# A minibinder interface on a DUF1844 domain-containing protein

The target is a DUF1844 domain-containing protein from an Actinomycetes bacterium.

Target sequence: MTNIEETPQDEPFADGDEVDALRRELADADPGVVISNHCYGLFELAAVYLSEMPPRLNAAQVAIDALAALVETMGDRLGEAQVPLNEALAQLRLAWVQLSAVPSPDPKSGAATEGTSEVAPD

Starting binder sequence: NIPKKIFKKLLRIFEKIADSIYREYEKYKRRGDDKDDRFILRLFEIMLENTETIIEIFRRIIEELDEQ

Computed backbone of the complex, before any changes:
């Protein structure tokens, strides 16, 4: 058994120190930046759902609601991301409403009547 | 075409976000490699890659709608 590499055999991966360093870097990271990264992911997810043919409105709503909860709760703790994330949230909500108003094939387009009586005008 | 207009607005927001992320990334990168910013720099790199991918997807969707 040669220990020429001088790497401690008990910990050939040095993973203990490396894992502790990574954990410390994560714990020391600005939580506003970390959470803003998640918020950008939710914005992207919602936009992908809205871009589907047909749009996946229910899935997009889920992502929009999650994004809104984070943005509204974090507020100025998002730092420099607060403004662009609020703009993104506003645009997602507008896109969702506009796409929901485009007629889509009813799953059971029964007697056309149905589509007319439950319009949620806005 | 209404979906095309909607996607163009979303694309503009993606482009603004990518620019904002890129400027913050460059600011952190210039602060020096000996700071404890390695995790944040990787986070910015991931966010930029994802955002650039979404931008390309939306540009392609819009181009396809323009061809109709």
């Amino acid at each position: 058994m040669t220990n020429i590499e001088e790497t401690p055999q008990d910990e050939p991966f040095a993973d203990g120190d490396e894992v502790d360093a990574l954990r410390r870097e994560l714990a020391d990271a600005d939580p506003g930046v970390v959470i803003s990264n998640h918020c950008y992911g939710l914005f992207e997810l919602a936009a992908v759902y809205l871009s589907e043919m047909p749009p996946r409105l229910n899935a997009a709503q889920v992502a929009i609601d999650a994004l809104a909860a984070l943005v509204e709760t974090m507020g100025d703790r998002l730092g420099e991301a607060q403004v662009p994330l609020n703009e993104a949230l506003a645009q997602l909500r507008l896109a969702w409403v506009q796409l929901s108003a485009v007629p889509s094939p009813d799953p059971k387009s029964g007697a056309a009547t149905e589509g007319t009586s439950e319009v949620a005008p806005d | 075409n209404i979906p095309k207009k909607i996607f163009k607005k979303l694309l503009r927001i993606f482009e603004k976000i990518a620019d904002s992320i890129y400027r913050e990334y460059e600011k952190y990168k210039r602060r020096g490699d000996d700071k404890d910013d390695r995790f944040i720099l990787r986070l910015f790199e991931i966010m930029l890659e994802n955002t650039e991918t979404i931008i390309e997807i939306f540009r392609r969707i819009i181009e396809e709608l323009d061809e109709q």

All structures here are computer models, and every effect on binding is predicted from them rather than measured.

## The margins of the first helix

The first design makes two edits to the starting binder, which serves as the baseline: Lys16Asn and Glu24Val. Lys16 grazes the target's Glu87, while Glu24 lies near a like charge, the target's Glu80. For this variant, the interface is predicted to bind worse, and the baseline stays. The model cannot place the new binder reliably, so no contacts explain why removing an apparent repulsion, together with the lysine, fails to help.

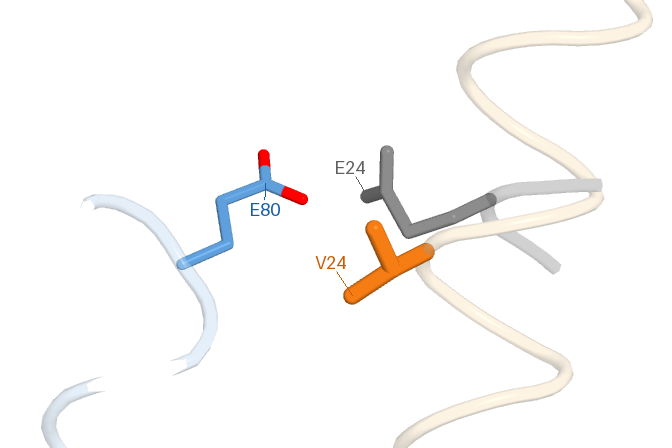
Glu24Val beside the target's Glu80, with the old side chain in gray, the new one in orange and the target residue in blue. Here and below, any dashes link polar atoms that lie close in one sampled model; the text follows the consensus of the predictions, so the two can differ.

The next design carries Lys9Phe, replacing a first-helix lysine that only brushes the target's Gln91. The predicted consequence is weakened binding, and the edit is dropped. No dependable bound structure emerges, leaving the cause open, but added hydrophobic surface is evidently not enough at this position.

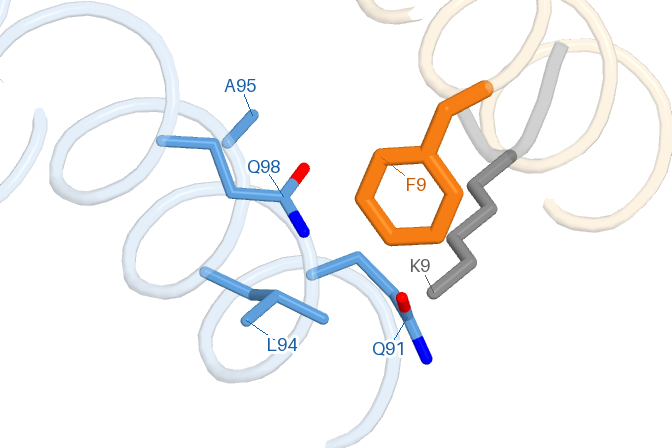
Lys9Phe with the target's Gln91, Leu94, Ala95 and Gln98.

## The middle of the two-helix face

Ile2Ser is paired with Leu43Tyr. Ile2, at the start of the binder's first helix, makes glancing contact with the target's Val102, and Leu43, on the second helix, rests against the target's Val34 and Asn37. Owing to these edits, the modelled complex weakens greatly, and neither is kept. Its geometry is uncertain. Tyrosine may be too large for the leucine's site, although the serine could also contribute.

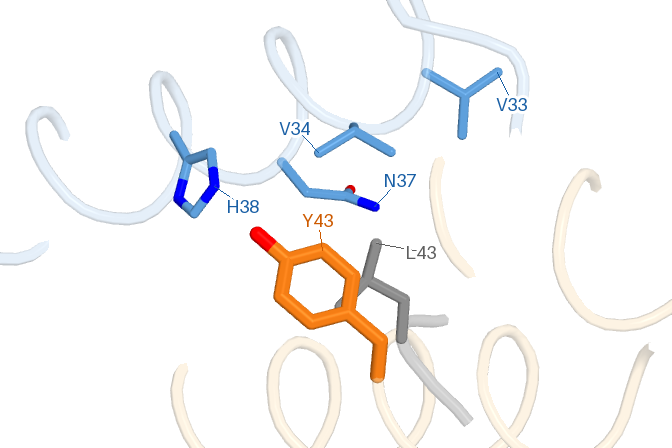
Leu43Tyr among the target's Val33, Val34, Asn37 and His38.

Ile17Val and Ile21Glu alter successive turns of the first helix. Both isoleucines lie against the target's Tyr40, and Ile17 also meets its Phe43. Introducing the pair is expected to lower binding, so the baseline stands. There is no trustworthy pose to inspect, but shortening one side chain and charging the other plausibly takes nonpolar cover away from these aromatic rings.

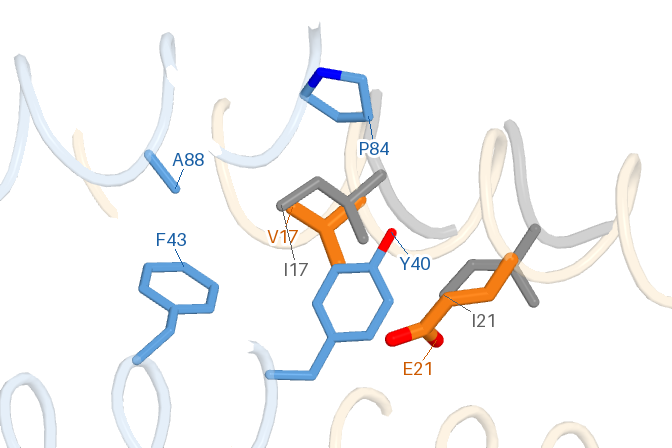
Ile17Val and Ile21Glu with the target's Tyr40, Phe43, Pro84 and Ala88.

Another design combines Ile17Ala, at the same contact with the target's Tyr40 and Phe43, with Ile54Leu, where the second helix leans on the target's Glu44. For this variant, the computed interface binds worse, and both edits are set aside. The binder's placement is unresolved. Alanine would probably leave a gap beside the rings, though its effect cannot be separated from the change of shape at position 54.

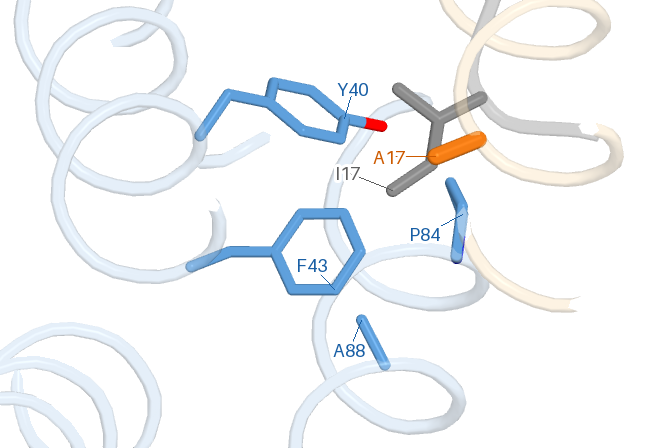
Ile17Ala with the target's Tyr40, Phe43, Pro84 and Ala88.

Ile21Leu and Leu43Ile exchange isomers at two binder positions, the first touching the target's Tyr40 and the second its Val34 and Asn37. The predicted consequence is weaker binding, and the baseline is unchanged. The model offers no firm new contacts. Since size and hydrophobicity are essentially conserved, the branching of the side chain seems to matter at one or both sites.

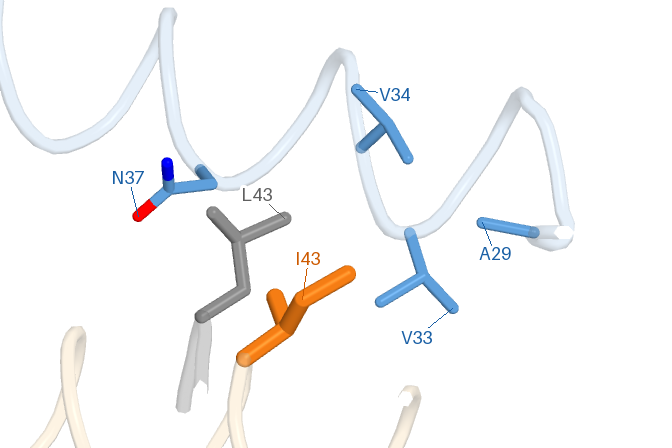
Leu43Ile near the target's Ala29, Val33, Val34 and Asn37.

Phe14Trp comes with Lys27Tyr, both on the first helix. Phe14 sits against the target's Phe43, Glu44 and Ala47, and Lys27 forms a salt bridge with the target's Glu80. With these edits, the complex is predicted to weaken, and they are discarded. Crowding by the larger ring and loss of the charge pair are both possible causes, and the pose is too uncertain to decide between them.

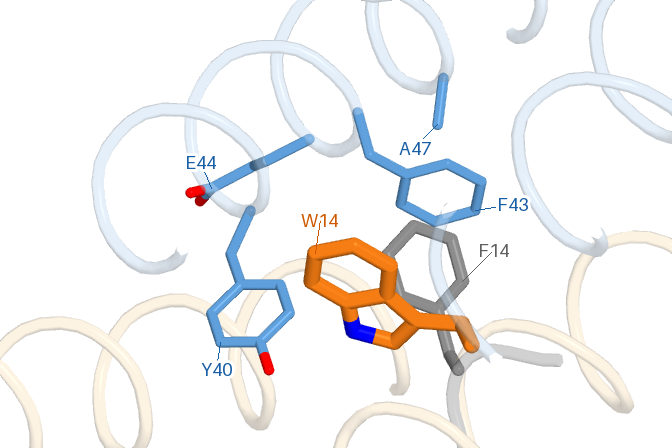
Phe14Trp with the target's Tyr40, Phe43, Glu44 and Ala47.

## The acidic edge and the neighboring nonpolar surface

Asp36Arg reverses the charge of a second-helix residue that has no persistent contact with the target. Introducing it is predicted to raise binding, and this design becomes the baseline. Arg36 now lies against the target's Asp28. Elsewhere, the binder's Arg38, Phe39 and Ile54 gain contacts with the target's Glu25, Val34 and Val48, respectively. A long, positive side chain probably suits this acidic stretch better than a short, negative one.

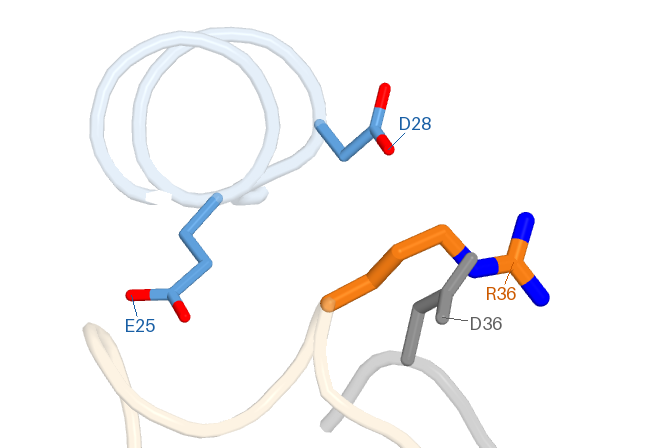
Asp36Arg with the target's Glu25 and Asp28.

On this baseline, Ile21Val and Leu43Ile change the residue that covers the target's Tyr40 and the one that meets its Val34 and Asn37. For this variant, the interface is predicted to bind far worse, and neither edit goes forward. No well-defined complex is obtained. Both designs containing Leu43Ile lose ground, which suggests a poor fit for isoleucine, but both also alter Ile21, so the cause remains ambiguous.

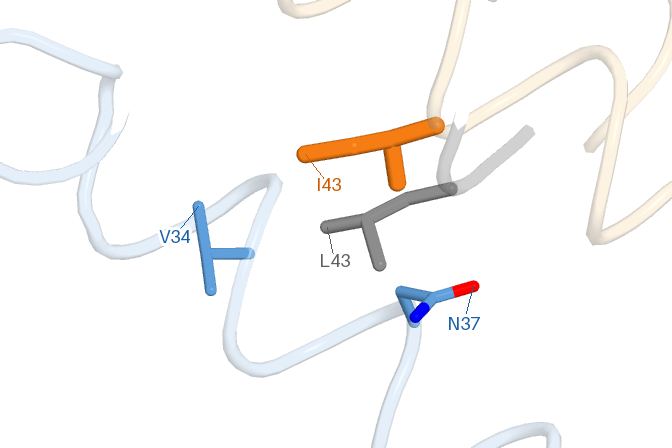
Leu43Ile beside the target's Val34 and Asn37.

Phe14Leu and Ser20Ile fall on the first helix. Phe14 contacts the target's Phe43, Glu44 and Ala47, whereas Ser20 only skims the target's Tyr40, Glu80 and Pro84. The computed consequence is greatly strengthened binding, and both edits join the baseline.

Leu14 keeps the target's Phe43 and Glu44 as partners but gives up its Ala47. Ile20 settles onto the target's Pro84, and the binder's Leu10 gains contact with the target's Phe43. Isoleucine likely offers the proline ring a nonpolar surface that serine lacks, while the smaller residue at 14 may let the helix seat better. That would agree with the earlier tryptophan result, although neither edit is tested alone.

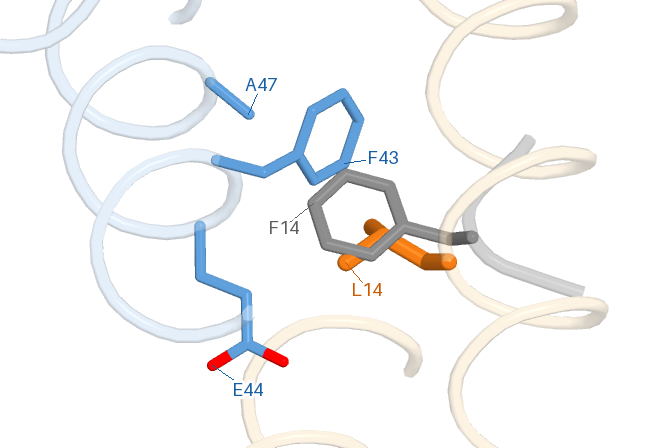
Phe14Leu with the target's Phe43, Glu44 and Ala47.

Leu43Phe is a single edit at the second helix's contact with the target's Val34 and Asn37. Owing to it, the predicted complex weakens sharply, so leucine stays. The phenylalanine retains both partners and also reaches the target's His38, but the binder's Ile40 loses the target's Val33, and the binder's Met47 loses the target's Tyr40. The ring seems to win its extra contact by displacing its neighbors. A site that needs leucine's particular size and shape would also account for the tyrosine and isoleucine designs.

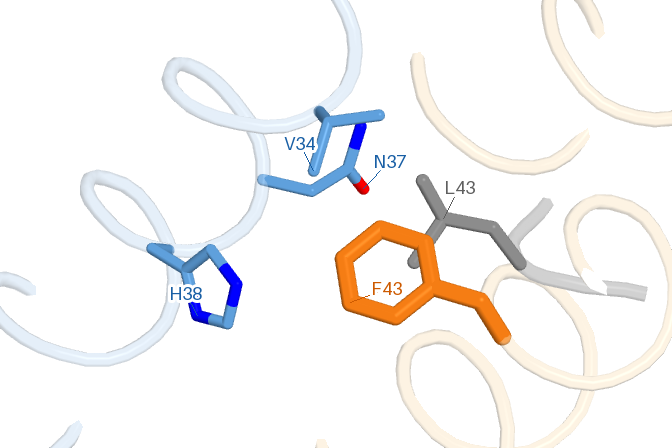
Leu43Phe with the target's Val34, Asn37 and His38.

Ile17Glu is combined with Tyr28Phe on the first helix. Ile17 lies on the target's Tyr40 and Phe43, and Tyr28 just reaches the target's Asp30 and Val33. Introducing these edits is expected to lower binding steeply, and the baseline holds. The model settles on no clear arrangement, but burying a carboxylate against aromatic rings is a likely cost. Valine, alanine and glutamate at position 17 all reduce nonpolar surface, and all appear in poorer designs, though always with a second edit.

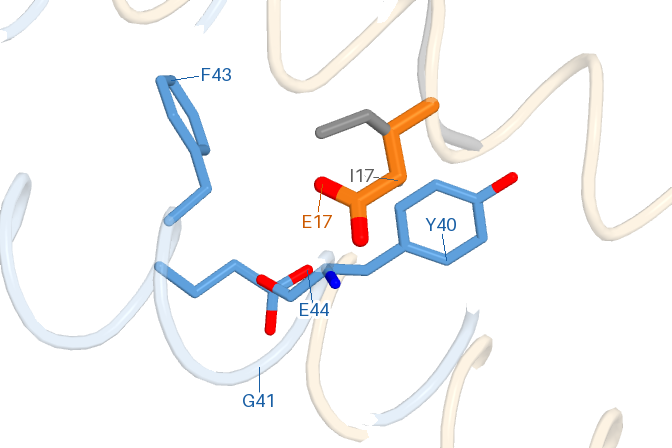
Ile17Glu, with the variant laid onto the earlier design's pose, near the target's Tyr40, Gly41, Phe43 and Glu44.

Ile13Val and Phe39Trp place one edit on each helix. In the baseline, Ile13 touches the target's Phe43, Ala88 and Gln91, and Phe39 touches the target's Glu25, Leu26 and Ala29. For this variant, the modelled interface binds better, and both edits are carried forward.

Val13 keeps the same partners. Trp39 lies against the target's Leu26, Ala29 and Val34, leaving its Glu25. In addition, the binder's Leu10 gains contact with the target's Ala95, and the binder's Arg36 forms a salt bridge with the target's Asp28. The broad indole may cover this nonpolar patch more fully, but a contribution from the smaller valine cannot be excluded.

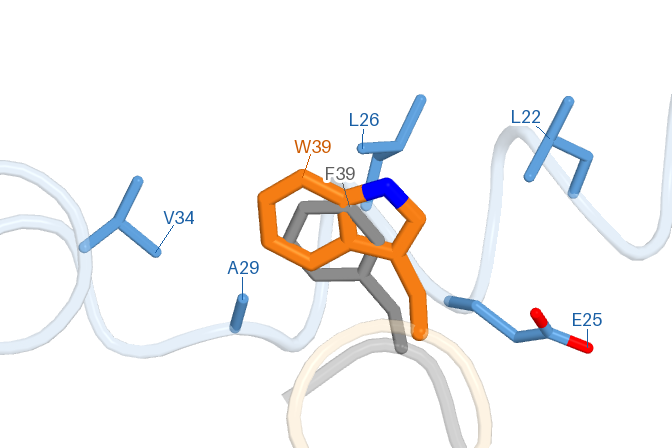
Phe39Trp among the target's Leu22, Glu25, Leu26, Ala29 and Val34.

## Along the second helix

Phe44Val is paired with Ile61Pro. The binder's Phe44 presses against the target's Val33 and Asn37, while Ile61 lightly touches the target's Ser51. The predicted consequence is weakened binding, and the edits are dropped. Val44 only grazes the ring's former partners, and Pro61 has no lasting target contact. The binder's Glu24 gains a hydrogen bond to the target's Asn37 and escapes the like charge of the target's Glu80, apparently without compensating. Lost packing may be responsible, as may proline's tendency to disrupt a helix.

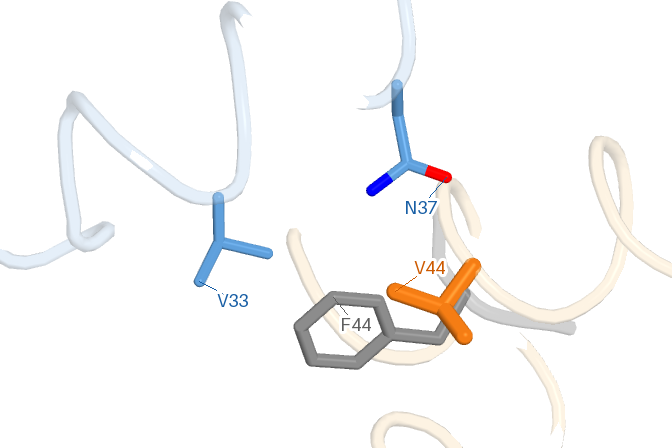
Phe44Val with the target's Val33 and Asn37.

Arg36Phe replaces the arginine that forms a salt bridge with the target's Asp28. Owing to this edit, the complex is predicted to weaken greatly, and arginine is retained. Phe36 scarcely reaches the target's Glu25. The binder's Arg38 loses both its packing and its salt bridge with that glutamate, and the binder's Leu14 loses the target's Glu44. Since arginine outperforms both aspartate and phenylalanine in single edits, positive charge probably matters more here than bulk.

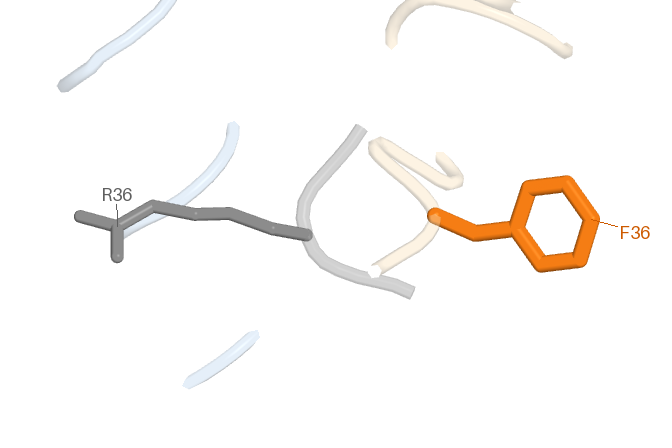
Arg36Phe, with the old binder laid onto the new pose and no target residue close enough to be drawn.

Phe44Asn and Met47Gly shrink two residues a turn apart. Phe44 contacts the target's Val33 and Asn37, and Met47 contacts the target's Asn37 and Tyr40. Introducing both is predicted to leave binding about the same, and the baseline is kept. Asn44 forms a hydrogen bond with the target's Asn37, which Gly47 only brushes. The polar contact may offset the lost packing, something valine at position 44 could not do.

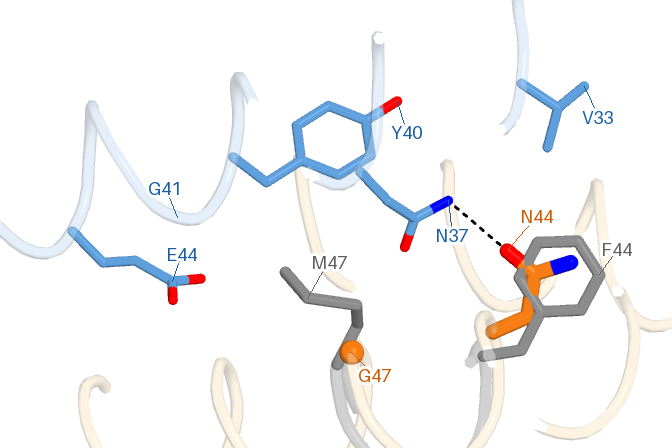
Met47Gly and Phe44Asn with the target's Val33, Asn37, Tyr40, Gly41 and Glu44.

## The interface as a whole

The best design overall carries Ile13Val, Phe14Leu, Ser20Ile, Asp36Arg and Phe39Trp. It is predicted to bind far better than the starting binder, and its interface is modelled with confidence.

Final binder sequence: NIPKKIFKKLLRVLEKIADIIYREYEKYKRRGDDKRDRWILRLFEIMLENTETIIEIFRRIIEELDEQ

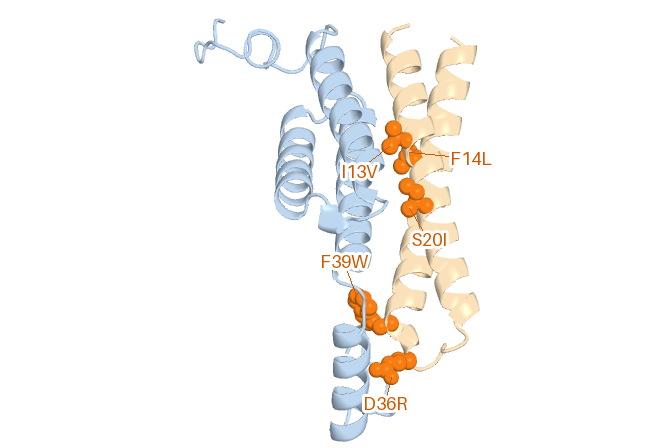
The whole final complex, with the target in pale blue, the binder in pale orange and the side chains that differ from the start as orange spheres.

On the binder's first helix, the predictions favor a stripe of medium-sized aliphatic side chains. Leu10, Val13, Leu14 and Ile17 gather around the target's Phe43, Ile17 and Ile21 cover the target's Tyr40, and Ile20 meets the target's Pro84. The binder's Lys16 borders this stripe with a salt bridge to the target's Glu87.

On the second helix, the clearest preferences, each supported by single edits, are arginine at 36, facing the target's Asp28, and leucine at 43, against the target's Val34 and Asn37. The favored design also has a large aromatic at 39, over the target's Leu26, Ala29 and Val34, and Arg38 paired with the target's Glu18 and Glu25. Binder positions 44 and 47 appear more tolerant, at least when 44 can form a hydrogen bond. The binder's Ile6, Phe7, Thr51 and Phe58 also make contacts, but their preferences are untested.

The predictions argue against aspartate or phenylalanine at binder position 36, and against phenylalanine at 9 or 43. With less certainty, because the edits come in pairs, they disfavor shrinking or charging Ile17, replacing Ile21, tyrosine or isoleucine at 43, tryptophan at 14 and proline within the second helix. Overall, they favor closely fitted nonpolar side chains in the middle of the interface and positive charge along the target's acidic edge.